Q: The target is an AMP-dependent synthetase/ligase domain-containing protein: MAALGSAATQGRLHRGDVYMPITPMFHVHAWGLPYVATLLGIKQVYPGRYLPANLLALIAREKVTFSHCVPTILHMLLEHPAAADTDLAHWKVIIGGAALPRALAQRALARGIDISMPRP

The starting nanobody, numbered sequentially along its chain, is: QVQLQESGGGLVQPGGSLRLSCSASGSISGMDILGWYRQALGKQRELVANILSSGDISYIDSVKGRFTISRDNAKNMVYLQMNSLKPEDTAVYFCNAIELTGDDYVRIPNYWGQGTQVTVSS

Predicted complex (target, then binder):
């Protein structure tokens, strides 16, 4: 259980982080993350709908620091007008599911977002 | 494996100016993002300004109109001109460079300098 959670987060999810998955819950559950995060006392934020305005509001209000996300959602978040007024510089994101376009990676990094891709 | 070294920090009165320089040990023309961060005592490091390889420049709201980031690719230098300095600008300032190598982004080279102290006090 813990080894699967560590691999899915690349060892980057710690006490004091606030975890919000932006990926289908069957992946999160298969990684054991709800159980590992609960055992470690890590705050978990589960969004209802993956709408950009809702996600940005949750990041700001709940002070989210760690997420799994796909490139399409990251793009939609950064294109949304509310992104300009949201502090994203403390947000760690593992981008999976598809190749991350260079321009999108550059935009995320320019906002101070700590991005990475999972290891093959 | 680029090493960054900041200089130009010091003590200045409110309203004064300083120009920070960042010297790179290698070419900066291939860097995708060049930037300045700052860290005040007891606080988290915060973004101040960056310049993208496209030429796009951004600043946080608190420094807009007062700070100017620039680069000199021929000399491998990044600069931060700081005007109208305020006590809240007191911090250690760090130069940062990010290189997007390859196309899988498992590792993204992220280079930091050791920092230069800027102190603004009356």
């Amino acid at each position: 259980m813990a080894a699967l959670g560590s691999a899915a987060t690349q060892g980057r999810l710690h006490r004091g982080d606030v975890y919000m998955p932006i990926t289908p819950m069957f992946h999160v559950h298969a990684w054991g993350l709800p159980y590992v995060a609960t055992l470690l006392g890590i705050k978990q934020v589960y969004p209802g709908r993956y709408l950009p305005a809702n996600l940005l509001a949750l990041i700001a209000r709940e002070k989210v620091t760690f997420s799994h996300c796909v490139p399409t959602i990251l793009h939609m978040l950064l294109e949304h007008p509310a992104a300009a007024d949201t502090d994203l510089a403390h947000w760690k994101v593992i981008i999976g599911g598809a190749a991350l376009p260079r321009a999108l990676a550059q935009r995320a990094l320019a906002r101070g977002i700590d991005i990475s891709m999972p290891r093959p | 494996q680029v090493q960054l070294q900041e200089s130009g920090g010091g003590l200045v009165q409110p309203g004064g100016s300083l120009r920070l320089s960042c010297s790179a040990s290698g070419s900066i023309s291939g860097m995708d993002i060049l930037g300045w961060y700052r860290q005040a005592l007891g606080k988290q490091r915060e973004l101040v300004a960056n310049i993208l390889s496209s030429g796009d420049i951004s600043y946080i709201d608190s420094v807009k109109g007062r700070f100017t980031i620039s680069r000199d690719n021929a000399k491998n230098m990044v600069y931060l001109q700081m005007n109208s300095l305020k006590p809240e600008d007191t911090a250690v300032y760090f130069c940062n460079a990010i290189e997007l190598t390859g196309d899988d982004y498992v590792r993204i080279p992220n280079y930091w300098g050791q920092g230069t102290q800027v102190t603004v006090s009356s």

A: All structures and binding outcomes here are predictions, with no affinity measurements behind them.

Q: What do E99D and Y105N do in the binder's CDR3?

A: The starting design has no reliable pose, so its contacts are unknown. The pair is expected to reduce affinity. The mutant cannot be placed either, leaving the cause open.

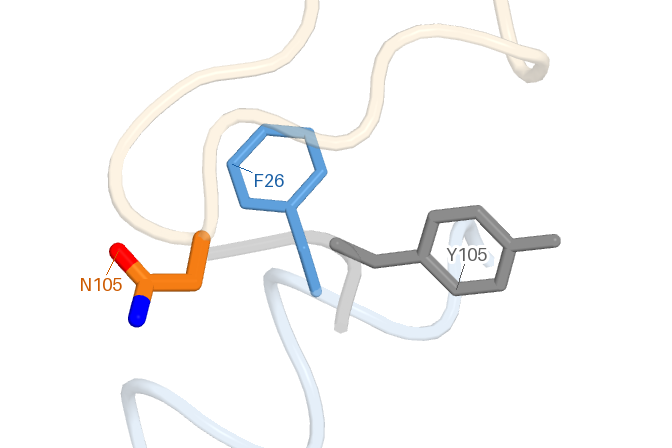
Y105N near target Phe26, with the old binder overlaid on the new pose (old side chain gray, new orange, target blue). The close-ups each come from a single predicted structure, whose polar contacts are dashed; the text counts only contacts that most of the models share.

Q: What about S53T in CDR2, with D104T, V106I and I108F in CDR3?

A: Again the original contacts are unknown. Predicted affinity falls, and no dependable pose emerges to explain it.

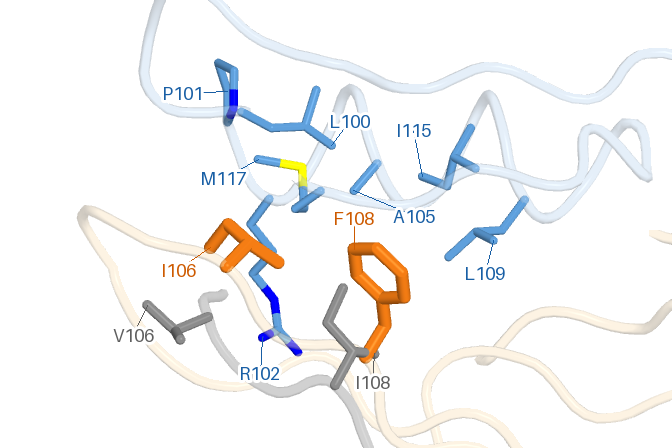
V106I and I108F near target Leu100, Arg102 and Met117, with the old binder overlaid on the new pose.

Q: And L52F in CDR2 with L100I in CDR3?

A: Neither leucine has an identifiable partner in the starting design. These mutations are expected to reduce affinity, and the placement stays too uncertain to say why.

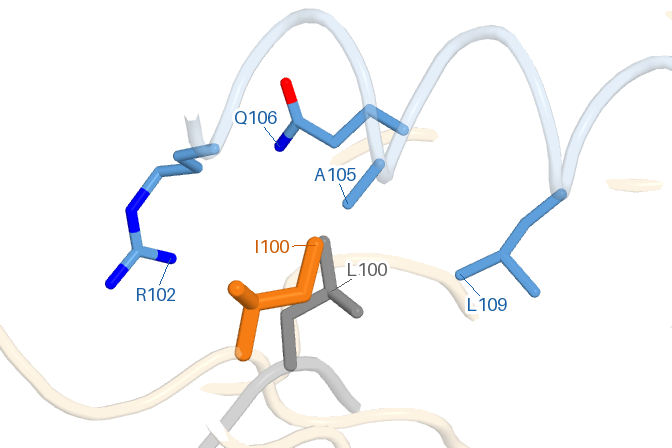
L100I beside target Arg102, Ala105, Gln106 and Leu109.

Q: How does D104Y fare alone?

A: What binder Asp104 touches is unknown. Tyrosine is expected to lower affinity, again without a trustworthy pose, so the starting design remains the running best.

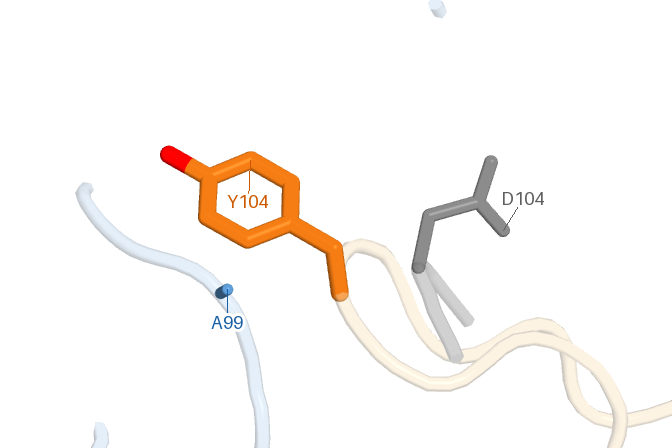
D104Y near target Ala99, with the old binder overlaid on the new pose.

Q: Suppose S58N, G102D, D104Y and Y105N come together?

A: These CDR2 and CDR3 positions start without defined contacts. The combination is expected to enhance affinity and becomes the running best.

A credible pose now appears. Binder Tyr104 lies against target Leu100, Pro101, Arg102 and Ala105, hydrogen-bonding to the backbone of Leu100 and Arg102. Binder Asn105 rests on target Ala99 and Leu100 and bonds to the latter's backbone. Binder Asn58 and Asp102 merely graze target Ala110 and Arg102, respectively. Recognizing exposed backbone probably anchors the loop, but no single mutation can take the credit.

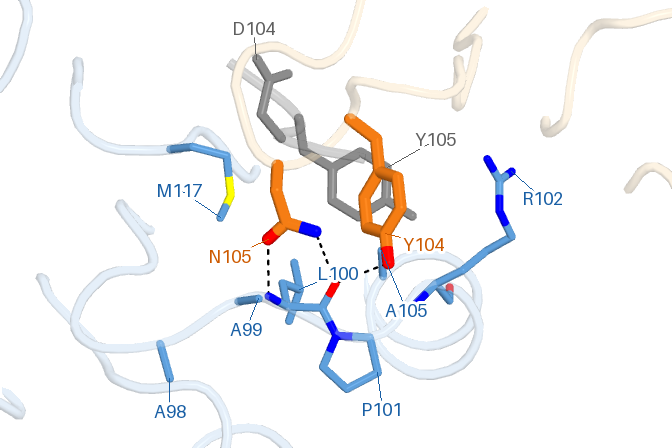
Y105N and D104Y beside target Ala99, Leu100, Pro101 and Arg102.

Q: What happens on reverting with Y104D?

A: Binder Tyr104 supplies the packing and backbone bonds just described. Removing it is expected to reduce affinity, and the pose becomes uncertain. Tyrosine apparently helps in this setting, though not in the starting design, so its value seems to depend on the accompanying mutations.

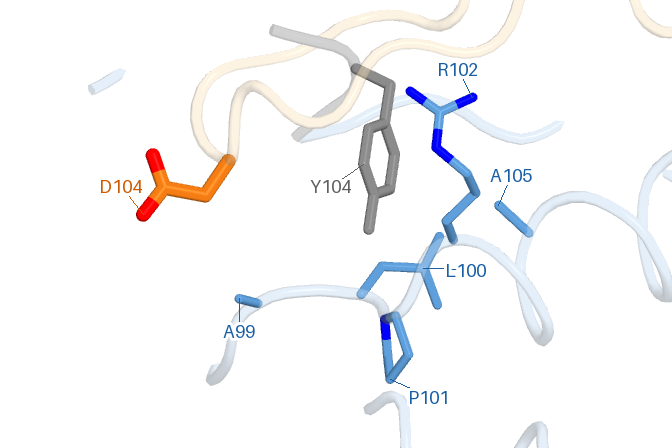
Y104D overlaid on the earlier pose, near target Leu100, Pro101 and Arg102.

Q: What does L52M do?

A: Binder Leu52 sits against target Ala110. Methionine is expected to leave affinity about unchanged and is not kept. It also reaches target Gln106, to no apparent benefit.

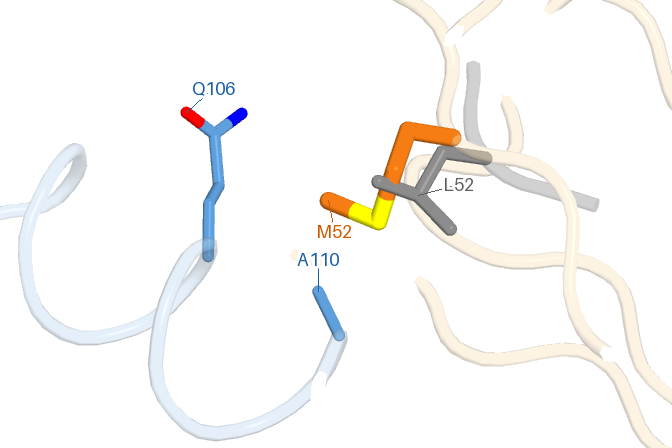
L52M beside target Gln106 and Ala110.

Q: And L52S?

A: Starting from the same leucine contact with target Ala110, this mutation is expected to enhance affinity and joins the running best.

Serine only brushes that alanine. Elsewhere, binder Gln44 gains contacts with target His14 and Lys92, and binder Leu47 with target Gly112, while binder Asp32, Asn50 and Thr101 lose hydrogen bonds. A small side chain may let the nanobody settle in a way that leucine and methionine do not.

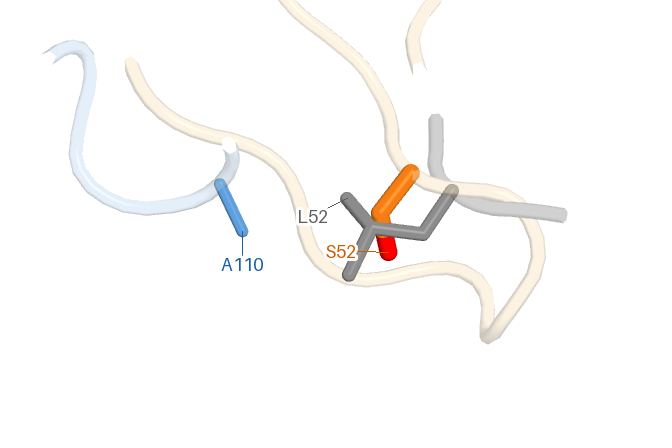
L52S beside target Ala110.

Q: How about N58D?

A: Binder Asn58 hydrogen-bonds to the backbone of target Arg111. A large drop in affinity is predicted, and the mutant has no reliable placement. Aspartate lacks asparagine's side-chain donor, and its charge could be repelled by a backbone carbonyl.

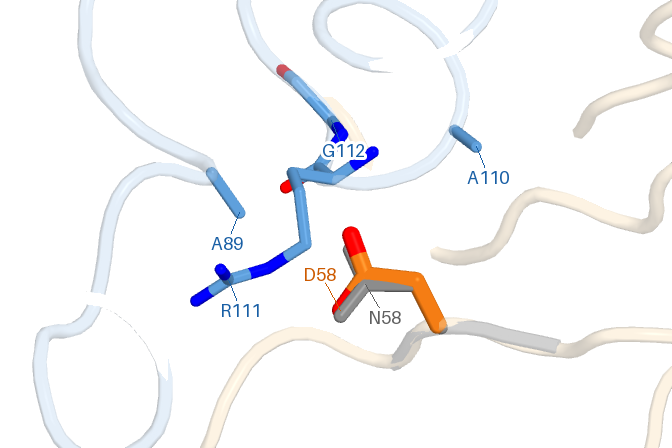
N58D overlaid on the earlier pose, near target Ala110, Arg111 and Gly112.

Q: What follows from I33K in CDR1 with L100S, D103K and N105I?

A: Binder Ile33 contacts target Leu109 and Ala110, while binder Leu100 nestles among target Arg102, Ala105, Gln106 and Leu109. Binder Asp103 makes a salt bridge and a backbone hydrogen bond with target Arg102, and binder Asn105 touches target Ala99.

The set is expected to reduce affinity sharply, and no convincing pose remains. Lost hydrophobic packing and a positive charge facing arginine are plausible causes, but they cannot be separated.

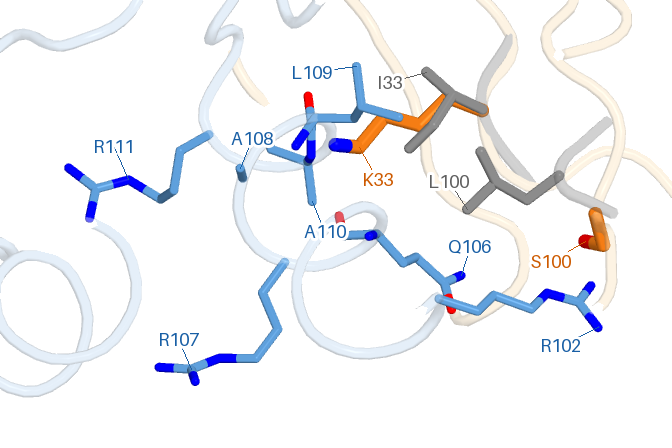
L100S and I33K overlaid on the earlier pose, near target Arg102, Gln106, Leu109 and Ala110.

Q: What about V106Y?

A: Binder Val106 pairs backbone to backbone with target Leu100 and fits against it, Arg102 and Ala105. Tyrosine is expected to reduce affinity. It touches target Pro120 instead, in a shifted pose without that pairing, which suggests the ring is too bulky for valine's place.

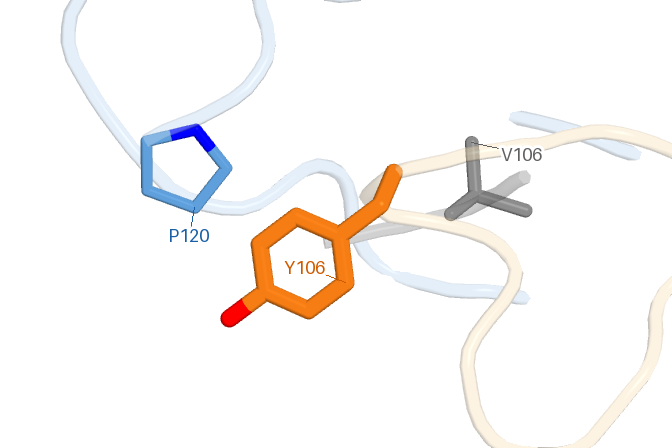
V106Y near target Pro120, with the old binder overlaid on the new pose.

Q: And N58H with Y104F?

A: In the running best, binder Asn58 bonds to target Arg111's backbone, while binder Tyr104 now only skims target Ala99, Leu100 and Pro101. Predicted affinity holds roughly steady, so neither mutation is kept.

Histidine hydrogen-bonds to and leans on target Arg111, and phenylalanine covers target Leu100, Pro101, Arg102 and Ala105. Both may be adequate substitutes, or gains and losses may cancel.

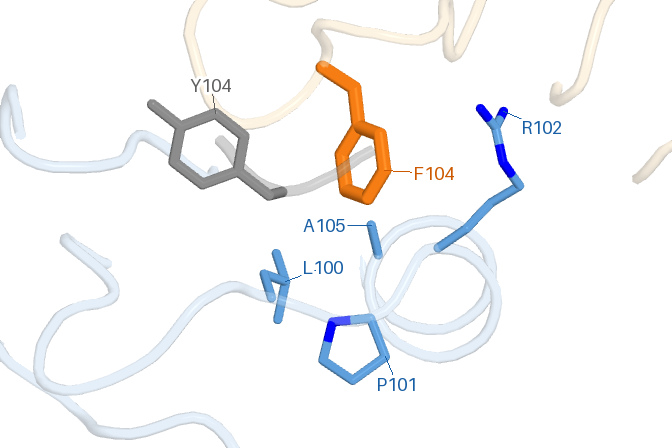
Y104F near target Leu100, Pro101, Arg102 and Ala105, with the old binder overlaid on the new pose.

Q: What does D32S do in CDR1?

A: Binder Asp32 forms a salt bridge with target Arg102. Serine is expected to reduce affinity. It hydrogen-bonds to target Gln106, which probably fails to repay the lost charge pair, though framework contacts also change.

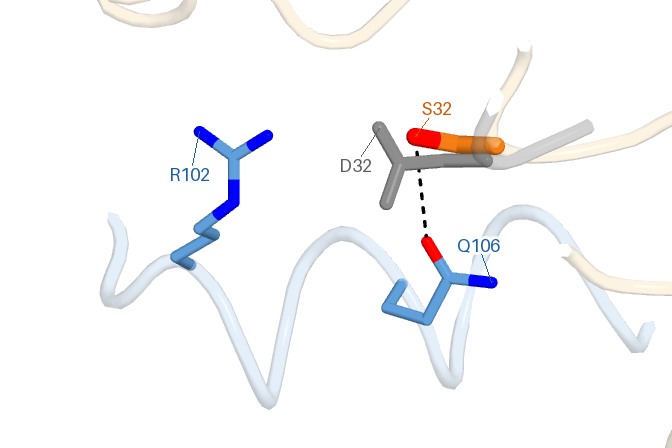
D32S beside target Arg102 and Gln106.

Q: How do D32E, I33N, N58G and Y104R fare together?

A: Binder Asp32 pairs with target Arg102, Ile33 covers target Leu109 and Ala110, Asn58 bonds to target Arg111, and Tyr104 lightly touches target Ala99 through Pro101. The mutant is expected to reduce affinity greatly.

Glutamate keeps the salt bridge, and the new arginine makes the same faint contacts as tyrosine. However, binder Asn33 scarcely reaches target Leu109, and binder Gly58 has no lasting partner. Those losses are the likelier causes, though neither is isolated.

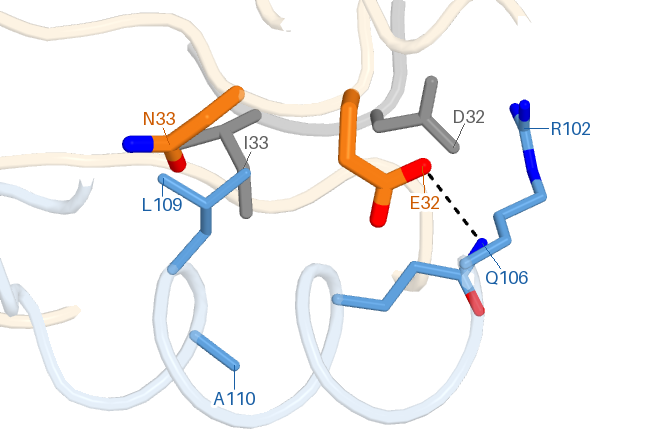
D32E and I33N beside target Arg102, Gln106, Leu109 and Ala110.

Q: What about D102G and P109Y in CDR3?

A: Binder Asp102 just grazes target Arg102, and binder Pro109 has no stable target contact. The pair is expected to enhance affinity and is carried forward.

Binder Gly102 hydrogen-bonds through its backbone to target Arg102, while binder Tyr109 finds no consistent partner. Binder Asp32, Glu46 and Ile108 gain contacts with target Gln106, His90 and Met117, respectively, and binder Asp61 no longer sits near the like-charged target Asp87. Glycine's flexibility may help the loop fit, but either mutation could be responsible.

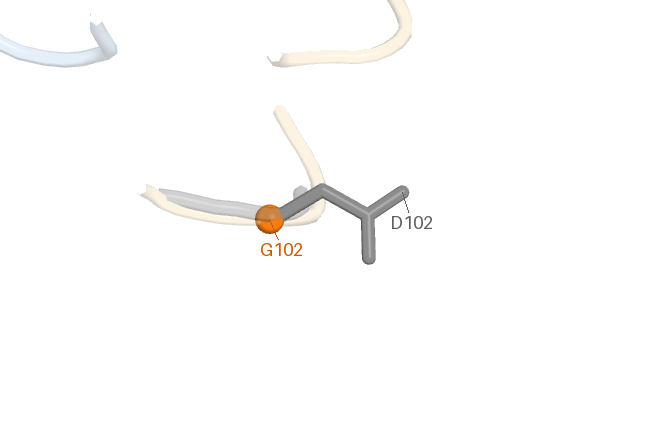
D102G, with no target residue close enough to be drawn.

Q: Which design is best overall?

A: It carries L52S, S58N, D104Y, Y105N and P109Y, with position 102 back to glycine. Its interface is confidently modelled, and it is expected to enhance affinity greatly over the start: QVQLQESGGGLVQPGGSLRLSCSASGSISGMDILGWYRQALGKQRELVANISSSGDINYIDSVKGRFTISRDNAKNMVYLQMNSLKPEDTAVYFCNAIELTGDYNVRIYNYWGQGTQVTVSS

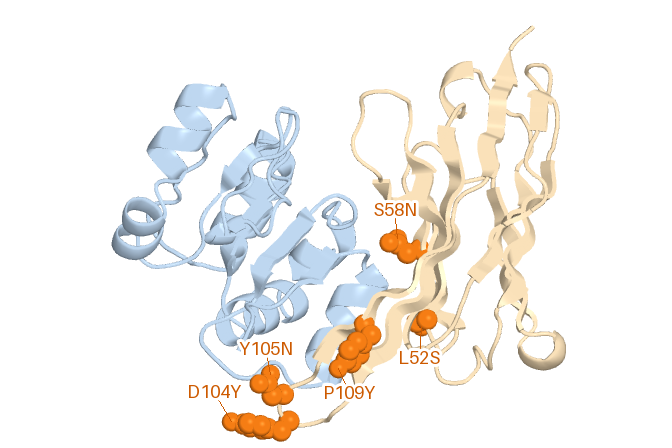
The final complex, with the target pale blue, the binder pale orange and side chains that differ from the start as orange spheres.

Q: What does this target want from a binder?

A: The predictions favor a CDR3 that hydrogen-bonds to the backbone of target Leu100 and Arg102, with a compact valine at binder position 106 and an aromatic residue at 104 alongside Asn105. They favor hydrophobic binder residues Ile33, Ile98 and Leu100 against the target helix around Leu109, and binder Ile108 against target Ile115 and Met117.

Around that core, they favor an acidic side chain at binder position 32 facing target Arg102, a hydrogen-bond donor at 58 facing target Arg111, and a small residue at 52. Binder Gln44 and Glu46 add hydrogen bonds from the framework.

They disfavor aspartate at binder positions 58 or 104, tyrosine at 106 and loss of the charge at 32. Polar replacements at binder positions 33 and 100 also look unfavorable, though that evidence comes only from combined mutations.